# Mutating an antibody Fv against Cas2

The target is the bacterial CRISPR-associated endoribonuclease Cas2: MYFVVSYDISDDKRRTKIHNTLKSYGQRVQYSVFECDLTDTQYAKLRGRLSKLIKPDTDSIRFYFLCACCRGKVERIGGELPRDNTIFFV

The starting Fv, numbered sequentially along each chain, is: VH: QVQLVESGPALVKPTQTLTLTCSFSGFSFTNEFAIISWIRQPPGKALEWLALIWGSDIKSYSSSLKTRLTISKDTSKSQVVLTMTNMDPVDTATYYCAREDGRRYSIDDYLDLWGRGTLVTVSS VL: QPVLTQPPSASGTPGQRVTISCSGSSSIIGDNDISWYQQVPGTAPKLLIYGDDERPSGVPDRFSGSKSATSASLAISGLQSEDEADYYCAAVMLTIIEYWVFGGGTKLTVL

Computed backbone of the complex, before any changes:
């Protein structure tokens, strides 16, 4: 399954933990946006971990699942992200 | 009182299958985020993680031992079961079960509760 | 093949401050929480420090933790004879195959 995941996390420590979790499941395309291509089992593991971490009163995570026809229509304007060994926090 | 207690045979012969049971009381494994791990310690040696299971039934295994390990839970009996096939004398160790607290919104990962351990000796 | 490296032994006299190190790559230590476990010989491990530097209830404030990108430290101030034990650092790797990594342990002797 292919999806874009975007998160808005208020607590700095929780946001860093979610970021570090997502690094293993997908590719970061913006500071709080990842693109993932996972099996059902891998998605279940990711979903379980994120569900434990998120605080629903202050935080949100959105998953945008893309069918095969829509994957090729993803466009971007703007620069490249830093390499994995350089991380910018906002 | 919250407790974990390991049980199983004290002596196993080479090639036999070991079955260990972690019995817990004072908390429920119906919490989908709770995690039970199995860890072993050969005499005089370091701790070695073996496997874990979530209350949601997500499972993970040590990569070096995954072909020999099976972890399962029985929620009705408040038990987690580890099976390890083809036992060898090098598998002689104290086996522990340990818990990660399944509290929602917890950002810290740690083993807050350990069983007392059970020594398993593998010899002919 | 993540590894956490600890010195095999450490020592001090009562009242001293002792530091036990835990070294690893930034992908292990920098990216993950470090927890510390105390094991008195013949007993099960006991949680001592979690979240790099947090103490659970019942752990004296003379125990403290810290970390950098590639190293974690357990410090024991006001060393006491009951602190003689084995000490393990650990991290959970939050990869697709979730697993725990333990350090090799440090035997602390109180002289």
């Amino acid at each position: 399954m292919y999806f874009v995941v975007s998160y808005d996390i208020s607590d700095d420590k929780r946001r860093t933990k979610i970021h570090n979790t997502l690094k293993s499941y997908g590719q970061r395309v913006q500071y709080s946006v990842f693109e993932c291509d996972l099996t059902d089992t891998q998605y279940a593991k990711l979903r379980g971990r994120l569900s434990k971490l998120i605080k629903p009163d202050t935080d949100s995570i959105r998953f945008y699942f893309l069918c095969a026809c829509c994957r090729g229509k993803v466009e971007r304007i703007g620069g490249e992200l830093p390499r994995d060994n350089t991380i910018f926090f906002v | 009182q919250v407790q974990l207690v390991e049980s199983g045979p004290a002596l196993v012969k080479p090639t036999q299958t070991l079955t260990l049971t972690c019995s817990f009381s004072g908390f429920s494994f119906t919490n989908e985020f709770a995690i039970i791990s199995w860890i072993r310690q050969p005499p005089g040696k370091a701790l070695e993680w073996l496997a874990l299971i979530w209350g949601s039934d997500i499972k993970s295994y040590s990569s070096s031992l995954k072909t020999r390990l099976t972890i399962s839970k029985d929620t009705s009996k408040s038990q987690v079961v580890l099976t390890m096939t083809n036992m060898d004398p090098v598998d002689t160790a104290t086996y522990y079960c340990a818990r990660e607290d399944g509290r929602r919104y917890s950002i810290d990962d740690y083993l807050d509760l350990w069983g007392r351990g059970t020594l398993v000796t593998v010899s002919s | 093949q993540p590894v956490l490296t600890q010195p095999p032994s450490a020592s001090g006299t009562p009242g001293q401050r002792v530091t036990i190190s835990c070294s690893g790559s930034s992908s292990i230590i920098g990216d993950n929480d470090i927890s510390w476990y105390q094991q008195v010989p013949g007993t099960a491990p006991k949680l001592l420090i979690y979240g790099d530097d947090e103490r659970p209830s019942g752990v004296p404030d003379r125990f403290s933790g810290s970390k950098s990108a590639t190293s974690a430290s357990l410090a024991i101030s006001g060393l006491q004879s009951e602190d003689e034990a084995d000490y393990y650092c650990a991290a959970v790797m939050l990869t697709i195959i979730e697993y725990w990594v333990f350090g090799g342990g440090t035997k602390l002797t109180v002289l």

All structures and binding effects here are computed rather than measured, and may be mistaken.

## Round 1

Heavy-chain I35M + R103A + R104E is predicted to hurt binding. In the starting design, I35 grazes target R49, while the arginines graze target K52. The variant cannot be placed reliably on Cas2, so its contacts cannot explain the loss.

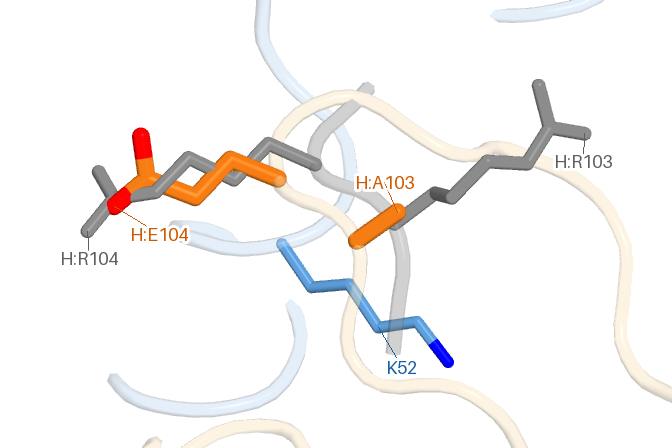
Heavy-chain R103A + R104E beside target K52, with old side chains gray, new ones orange and target residues blue. The close-ups each come from a single predicted structure, whose polar contacts are dashed; the description keeps to bonds found in a majority of the models.

## Round 2

For light-chain L94I, predicted affinity stays about level. This CDR-L3 leucine rests against target K17 and R49. Isoleucine keeps R49, trades K17 for target T21 and adds a backbone hydrogen bond with target S24, while light-chain D31 stops packing against target N20. The gains and losses may cancel, and the starting design remains the current lead.

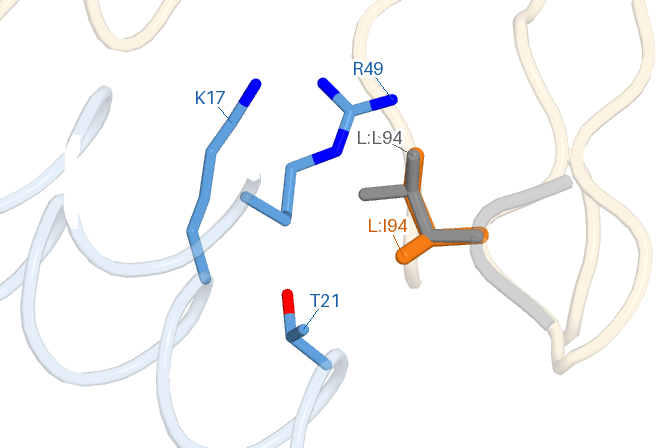
Light-chain L94I with target K17, T21 and R49.

## Round 3

With heavy-chain E100D, the antibody is predicted to hold Cas2 more firmly. The CDR-H3 glutamate has no stable target contact, whereas aspartate brushes target K52, and heavy-chain D108 gains a backbone hydrogen bond with that lysine. The shorter acid may help the loop settle around the positive charge. This variant becomes the current lead.

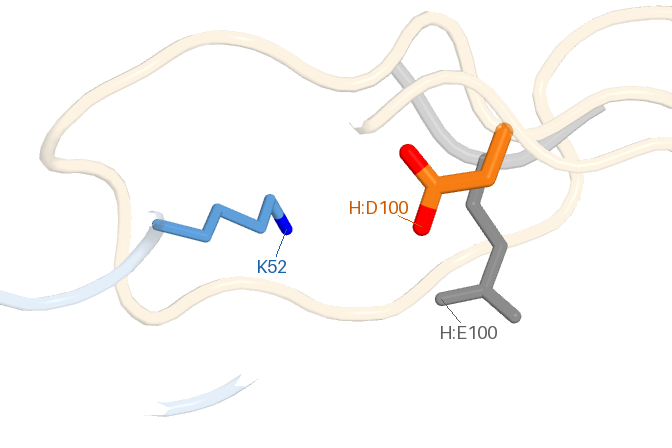
Heavy-chain E100D with target K52.

## Round 4

Heavy-chain R104Q + Y105G + light-chain L94I helps modelled binding and becomes the current lead. Where arginine only grazes target K52, glutamine hydrogen-bonds to the backbone of target S51 and lies against target P56. Glycine gives up tyrosine's packing with target I54, K55 and P56, but keeps the backbone-to-backbone bond with K52 and adds one with I54. Its flexibility may let the backbones draw closer.

Light-chain I94 repeats its round 2 contacts; its neutral result there suggests that the heavy-chain pair matters more. Elsewhere, heavy-chain W54 gains packing with target K52, while heavy-chain D108 loses its bond to K52 and heavy-chain D109 its salt bridge with target K17.

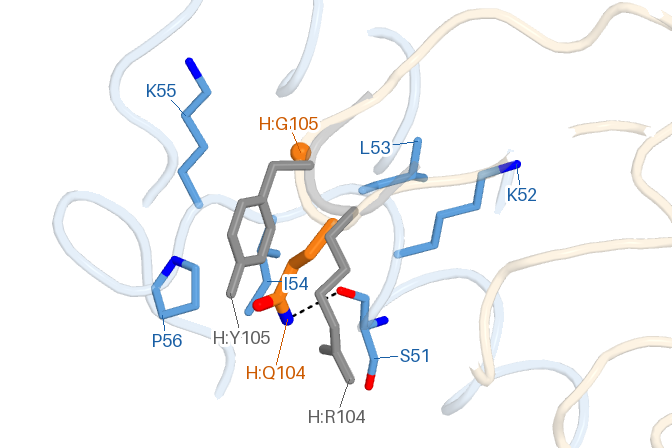
Heavy-chain R104Q + Y105G along target S51 through P56.

## Round 5

For light-chain V92L, computed affinity is about unchanged. Valine has no lasting target contact, and the longer leucine just reaches target R49. Heavy-chain D109 regains its salt bridge with target K17, without evident benefit. The current lead stands.

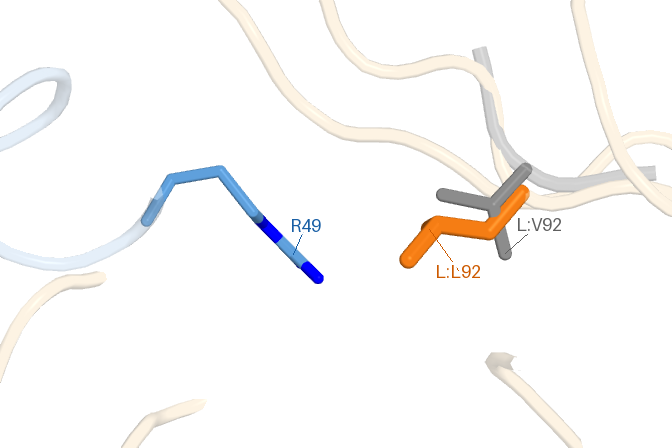
Light-chain V92L with target R49.

## Round 6

With light-chain S27G, the antibody is expected to hold Cas2 about as firmly as before. Neither residue at this CDR-L1 position engages the target consistently, which probably explains the indifference. The mutation is set aside.

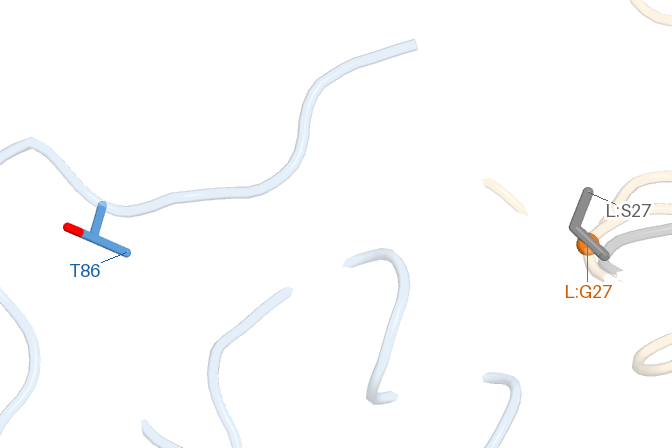
Light-chain S27G with target T86.

## Round 7

Heavy-chain F33H + D109M + light-chain T95I badly hurts predicted binding and is dropped. In the current lead, F33 lies against target S51 and K52, D109 forms salt bridges with target R49 and K52, and T95 makes a backbone hydrogen bond with target Y25. No dependable complex emerges for the variant. Removing an acid between basic residues is a plausible cost, but no mutation can be singled out.

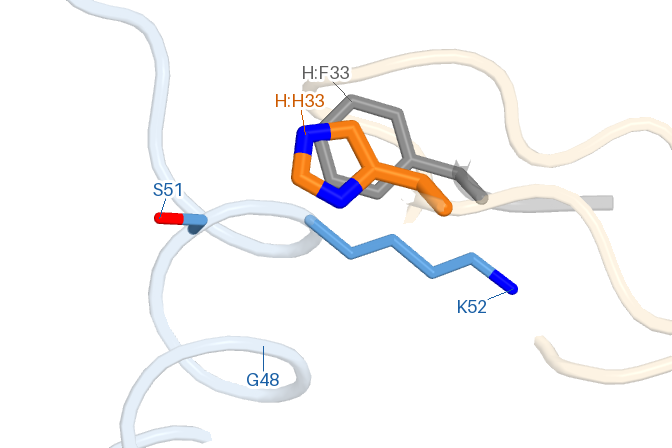
Heavy-chain F33H with target G48, S51 and K52.

## Round 8

For light-chain E98R, predicted affinity falls steeply. Glutamate forms a salt bridge with target R49; with arginine, the antibody finds no convincing binding position. The charge reversal probably turns attraction into repulsion, and as the only mutation it accounts for the loss. Glutamate stays.

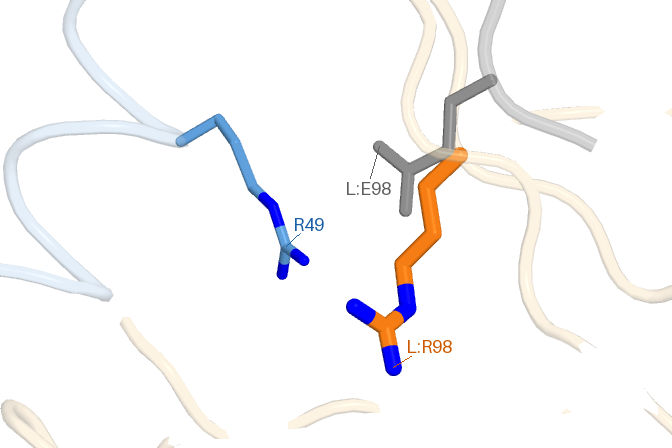
Light-chain E98R with target R49.

## Round 9

With heavy-chain F33L, the modelled hold on Cas2 is far weaker. Both side chains at this CDR-H1 position pack against target S51 and K52, so the contacts alone do not explain the drop. A flat ring may cover the lysine's hydrocarbon stem better than branched leucine does. Phenylalanine is retained.

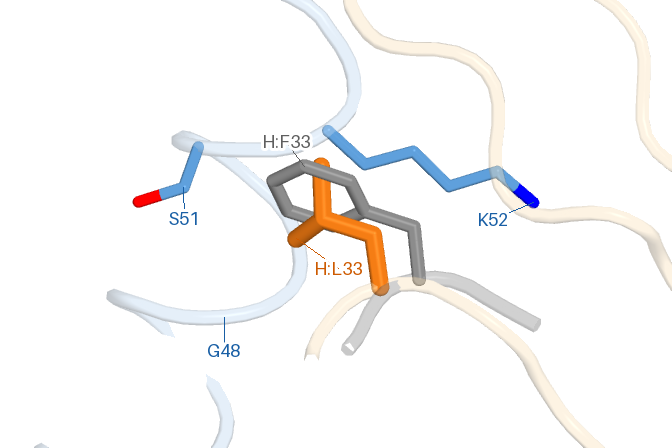
Heavy-chain F33L with target G48, S51 and K52.

## Round 10

Heavy-chain R103V + I107T + light-chain V92L helps predicted binding, and all three mutations enter the current lead. V103, like the arginine, only skims target K52. T107 keeps isoleucine's packing with target K13, R14 and K17 but loses target L53, and L92 again just reaches target R49. Heavy-chain D108 and light-chain D33 gain salt bridges with target K13.

Shedding a positive charge and placing a smaller, polar residue against this basic patch may let nearby acids approach. V92L alone is neutral in round 5, but neither heavy-chain mutation is tested separately.

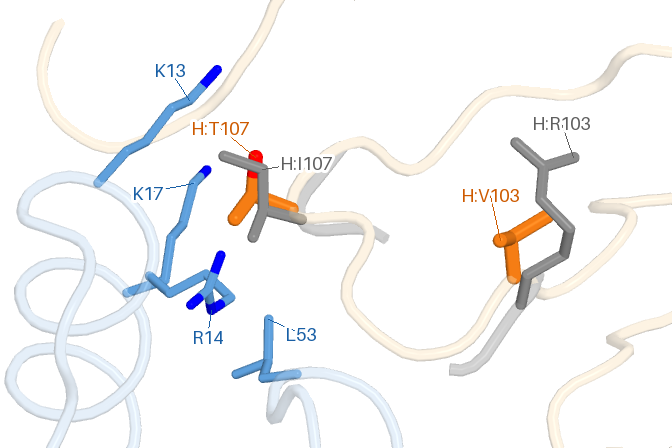
Heavy-chain R103V + I107T with target K13, R14, K17 and L53.

## Round 11

For heavy-chain I35P + D109N + light-chain E98D, computed affinity drops sharply. Beforehand, I35 brushes target R49 and K52, D109 forms salt bridges with both, and E98 pairs with R49. The variant has no trustworthy bound structure. Proline could distort the backbone, asparagine removes a charge and aspartate shortens an acid's reach, so any could contribute. None is kept.

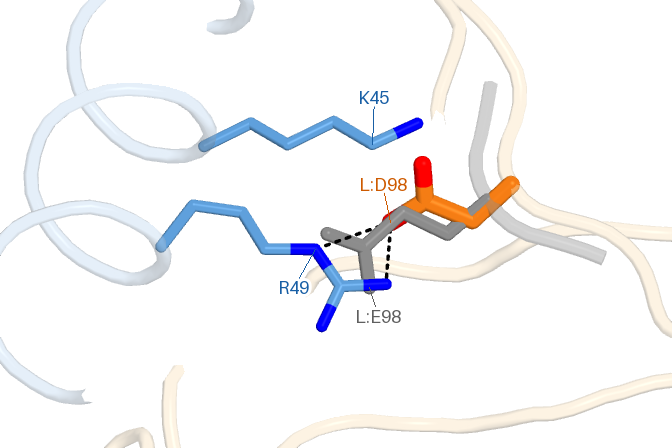
Light-chain E98D with target K45 and R49.

## Round 12

With heavy-chain F33Y + I35M + light-chain I94F, the antibody is predicted to hold Cas2 less firmly. Tyrosine preserves the ring's packing and adds a hydrogen bond to target S51. Methionine loses isoleucine's faint contacts, and F94 swaps target T21 for Y25 while keeping R49. Heavy-chain S106 gains a backbone hydrogen bond with target K52, but heavy-chain D100 loses the salt bridge it now makes with that lysine. That loss may outweigh the new bonds, and the current lead stands.

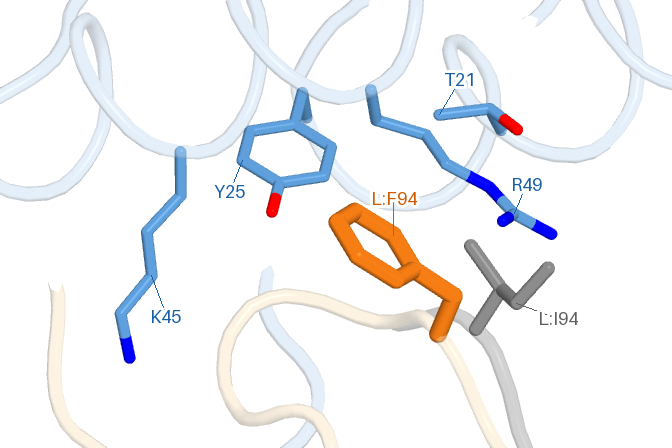
Light-chain I94F with target T21, Y25, K45 and R49.

## Round 13

Heavy-chain F33A + D100Q + V103D greatly hurts modelled binding and is discarded. Alanine keeps contact with target K52 but loses S51. Glutamine replaces the salt bridge to K52 with glancing contacts at target R49 and K52, and position 103 still only skims that lysine.

Heavy-chain D101, Q104 and T107 gain hydrogen bonds involving backbone atoms, yet heavy-chain W54 lets go of target K52 and light-chain D33 of target K13. Poorer packing and charge pairing around K52 may be responsible.

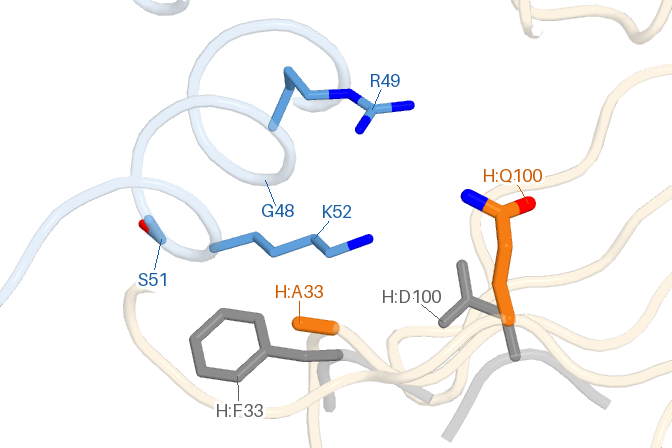
Heavy-chain F33A + D100Q with target G48, R49, S51 and K52.

## Round 14

For heavy-chain I35T + light-chain S26G + N32R, expected affinity falls. Threonine loses isoleucine's slight contact with target R49 and K52. Light-chain position 26 has no stable target contact either way, and position 32 still brushes target K17. Heavy-chain T107 gains a hydrogen bond to target K13, but target K52 loses its packing with heavy-chain W54 and its salt bridge with heavy-chain D100. These indirect losses, or the added positive charge, may be the cost. The current lead is unchanged.

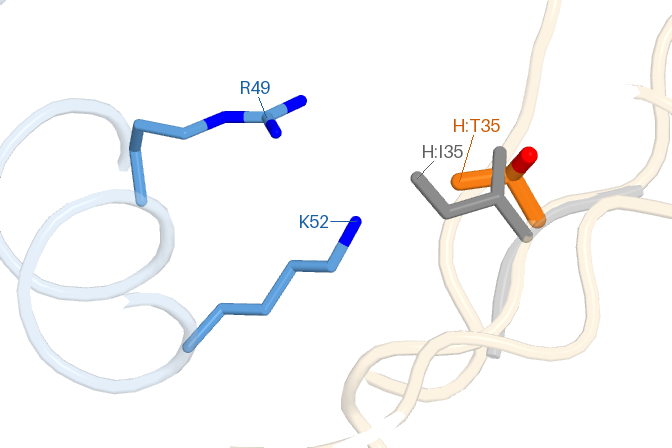
Heavy-chain I35T with target R49 and K52.

## Round 15

With heavy-chain D108S, the predicted hold is about as firm as the current lead's. A salt bridge with target K13 dwindles to a light touch, suggesting that it is dispensable, perhaps because light-chain D33 also pairs with that lysine. The mutation is not adopted.

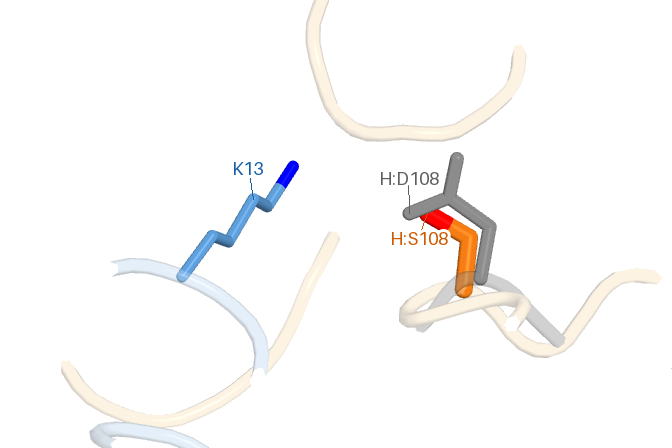
Heavy-chain D108S with target K13.

## Round 16

Heavy-chain Q104E + T107I + light-chain I96L severely hurts predicted binding and is rejected. Glutamate lacks glutamine's hydrogen-bond donor, loses the bond to the backbone of target S51 and only grazes target K52 and P56. Neighbouring heavy-chain G105 loses its backbone bond with target I54.

I107 regains target L53 and meets target K17 through a backbone hydrogen bond instead of packing, while light-chain D33 loses its salt bridge with target K13. L96, like isoleucine, rests on target Y25 and Q42. A loosened CDR-H3 may explain the drop, though the mutations' effects cannot be separated.

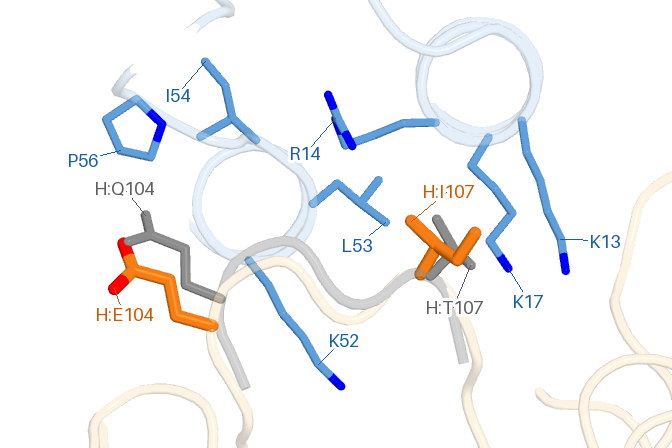
Heavy-chain Q104E + T107I with target K13, R14, K17, K52, L53, I54 and P56.

## The final design and what Cas2 favors

The best design overall comes from round 10: VH: QVQLVESGPALVKPTQTLTLTCSFSGFSFTNEFAIISWIRQPPGKALEWLALIWGSDIKSYSSSLKTRLTISKDTSKSQVVLTMTNMDPVDTATYYCARDDGVQGSTDDYLDLWGRGTLVTVSS VL: QPVLTQPPSASGTPGQRVTISCSGSSSIIGDNDISWYQQVPGTAPKLLIYGDDERPSGVPDRFSGSKSATSASLAISGLQSEDEADYYCAALMITIIEYWVFGGGTKLTVL

It carries heavy-chain E100D + R103V + R104Q + Y105G + I107T and light-chain V92L + L94I. Its interface is confidently modelled, and it is predicted to bind far better than the starting design.

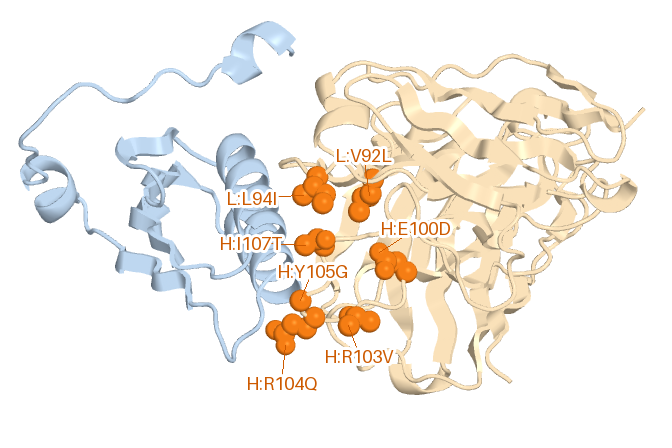
The whole final complex, with Cas2 pale blue, the antibody pale orange and side chains that differ from the start as orange spheres.

The predictions favor acids placed precisely against this basic, largely helical surface. Heavy-chain D100 and D109 and light-chain E98 pair with the target's R49 and K52 patch, while light-chain D33 meets target K13 and K17. The acid at heavy-chain 108 appears optional.

The favored packing comes from aromatic heavy-chain F33 and W54 around target K52, heavy-chain I58 on target K45, and aliphatic light-chain I94 and I96 across target T21, Y25, Q42 and R49. In CDR-H3, the preferred combination is a neutral hydrogen-bond donor at 104 and glycine at 105 along the target backbone from S51 to I54, with uncharged valine at 103 and small, polar threonine at 107.

The clearest predicted changes to avoid are reversing the charge of light-chain E98 and replacing the heavy-chain F33 ring with leucine. Variants that replace heavy-chain I35, neutralize heavy-chain D100 or D109, or put glutamate at heavy-chain 104 also fare worse, although that evidence comes only from combined mutations.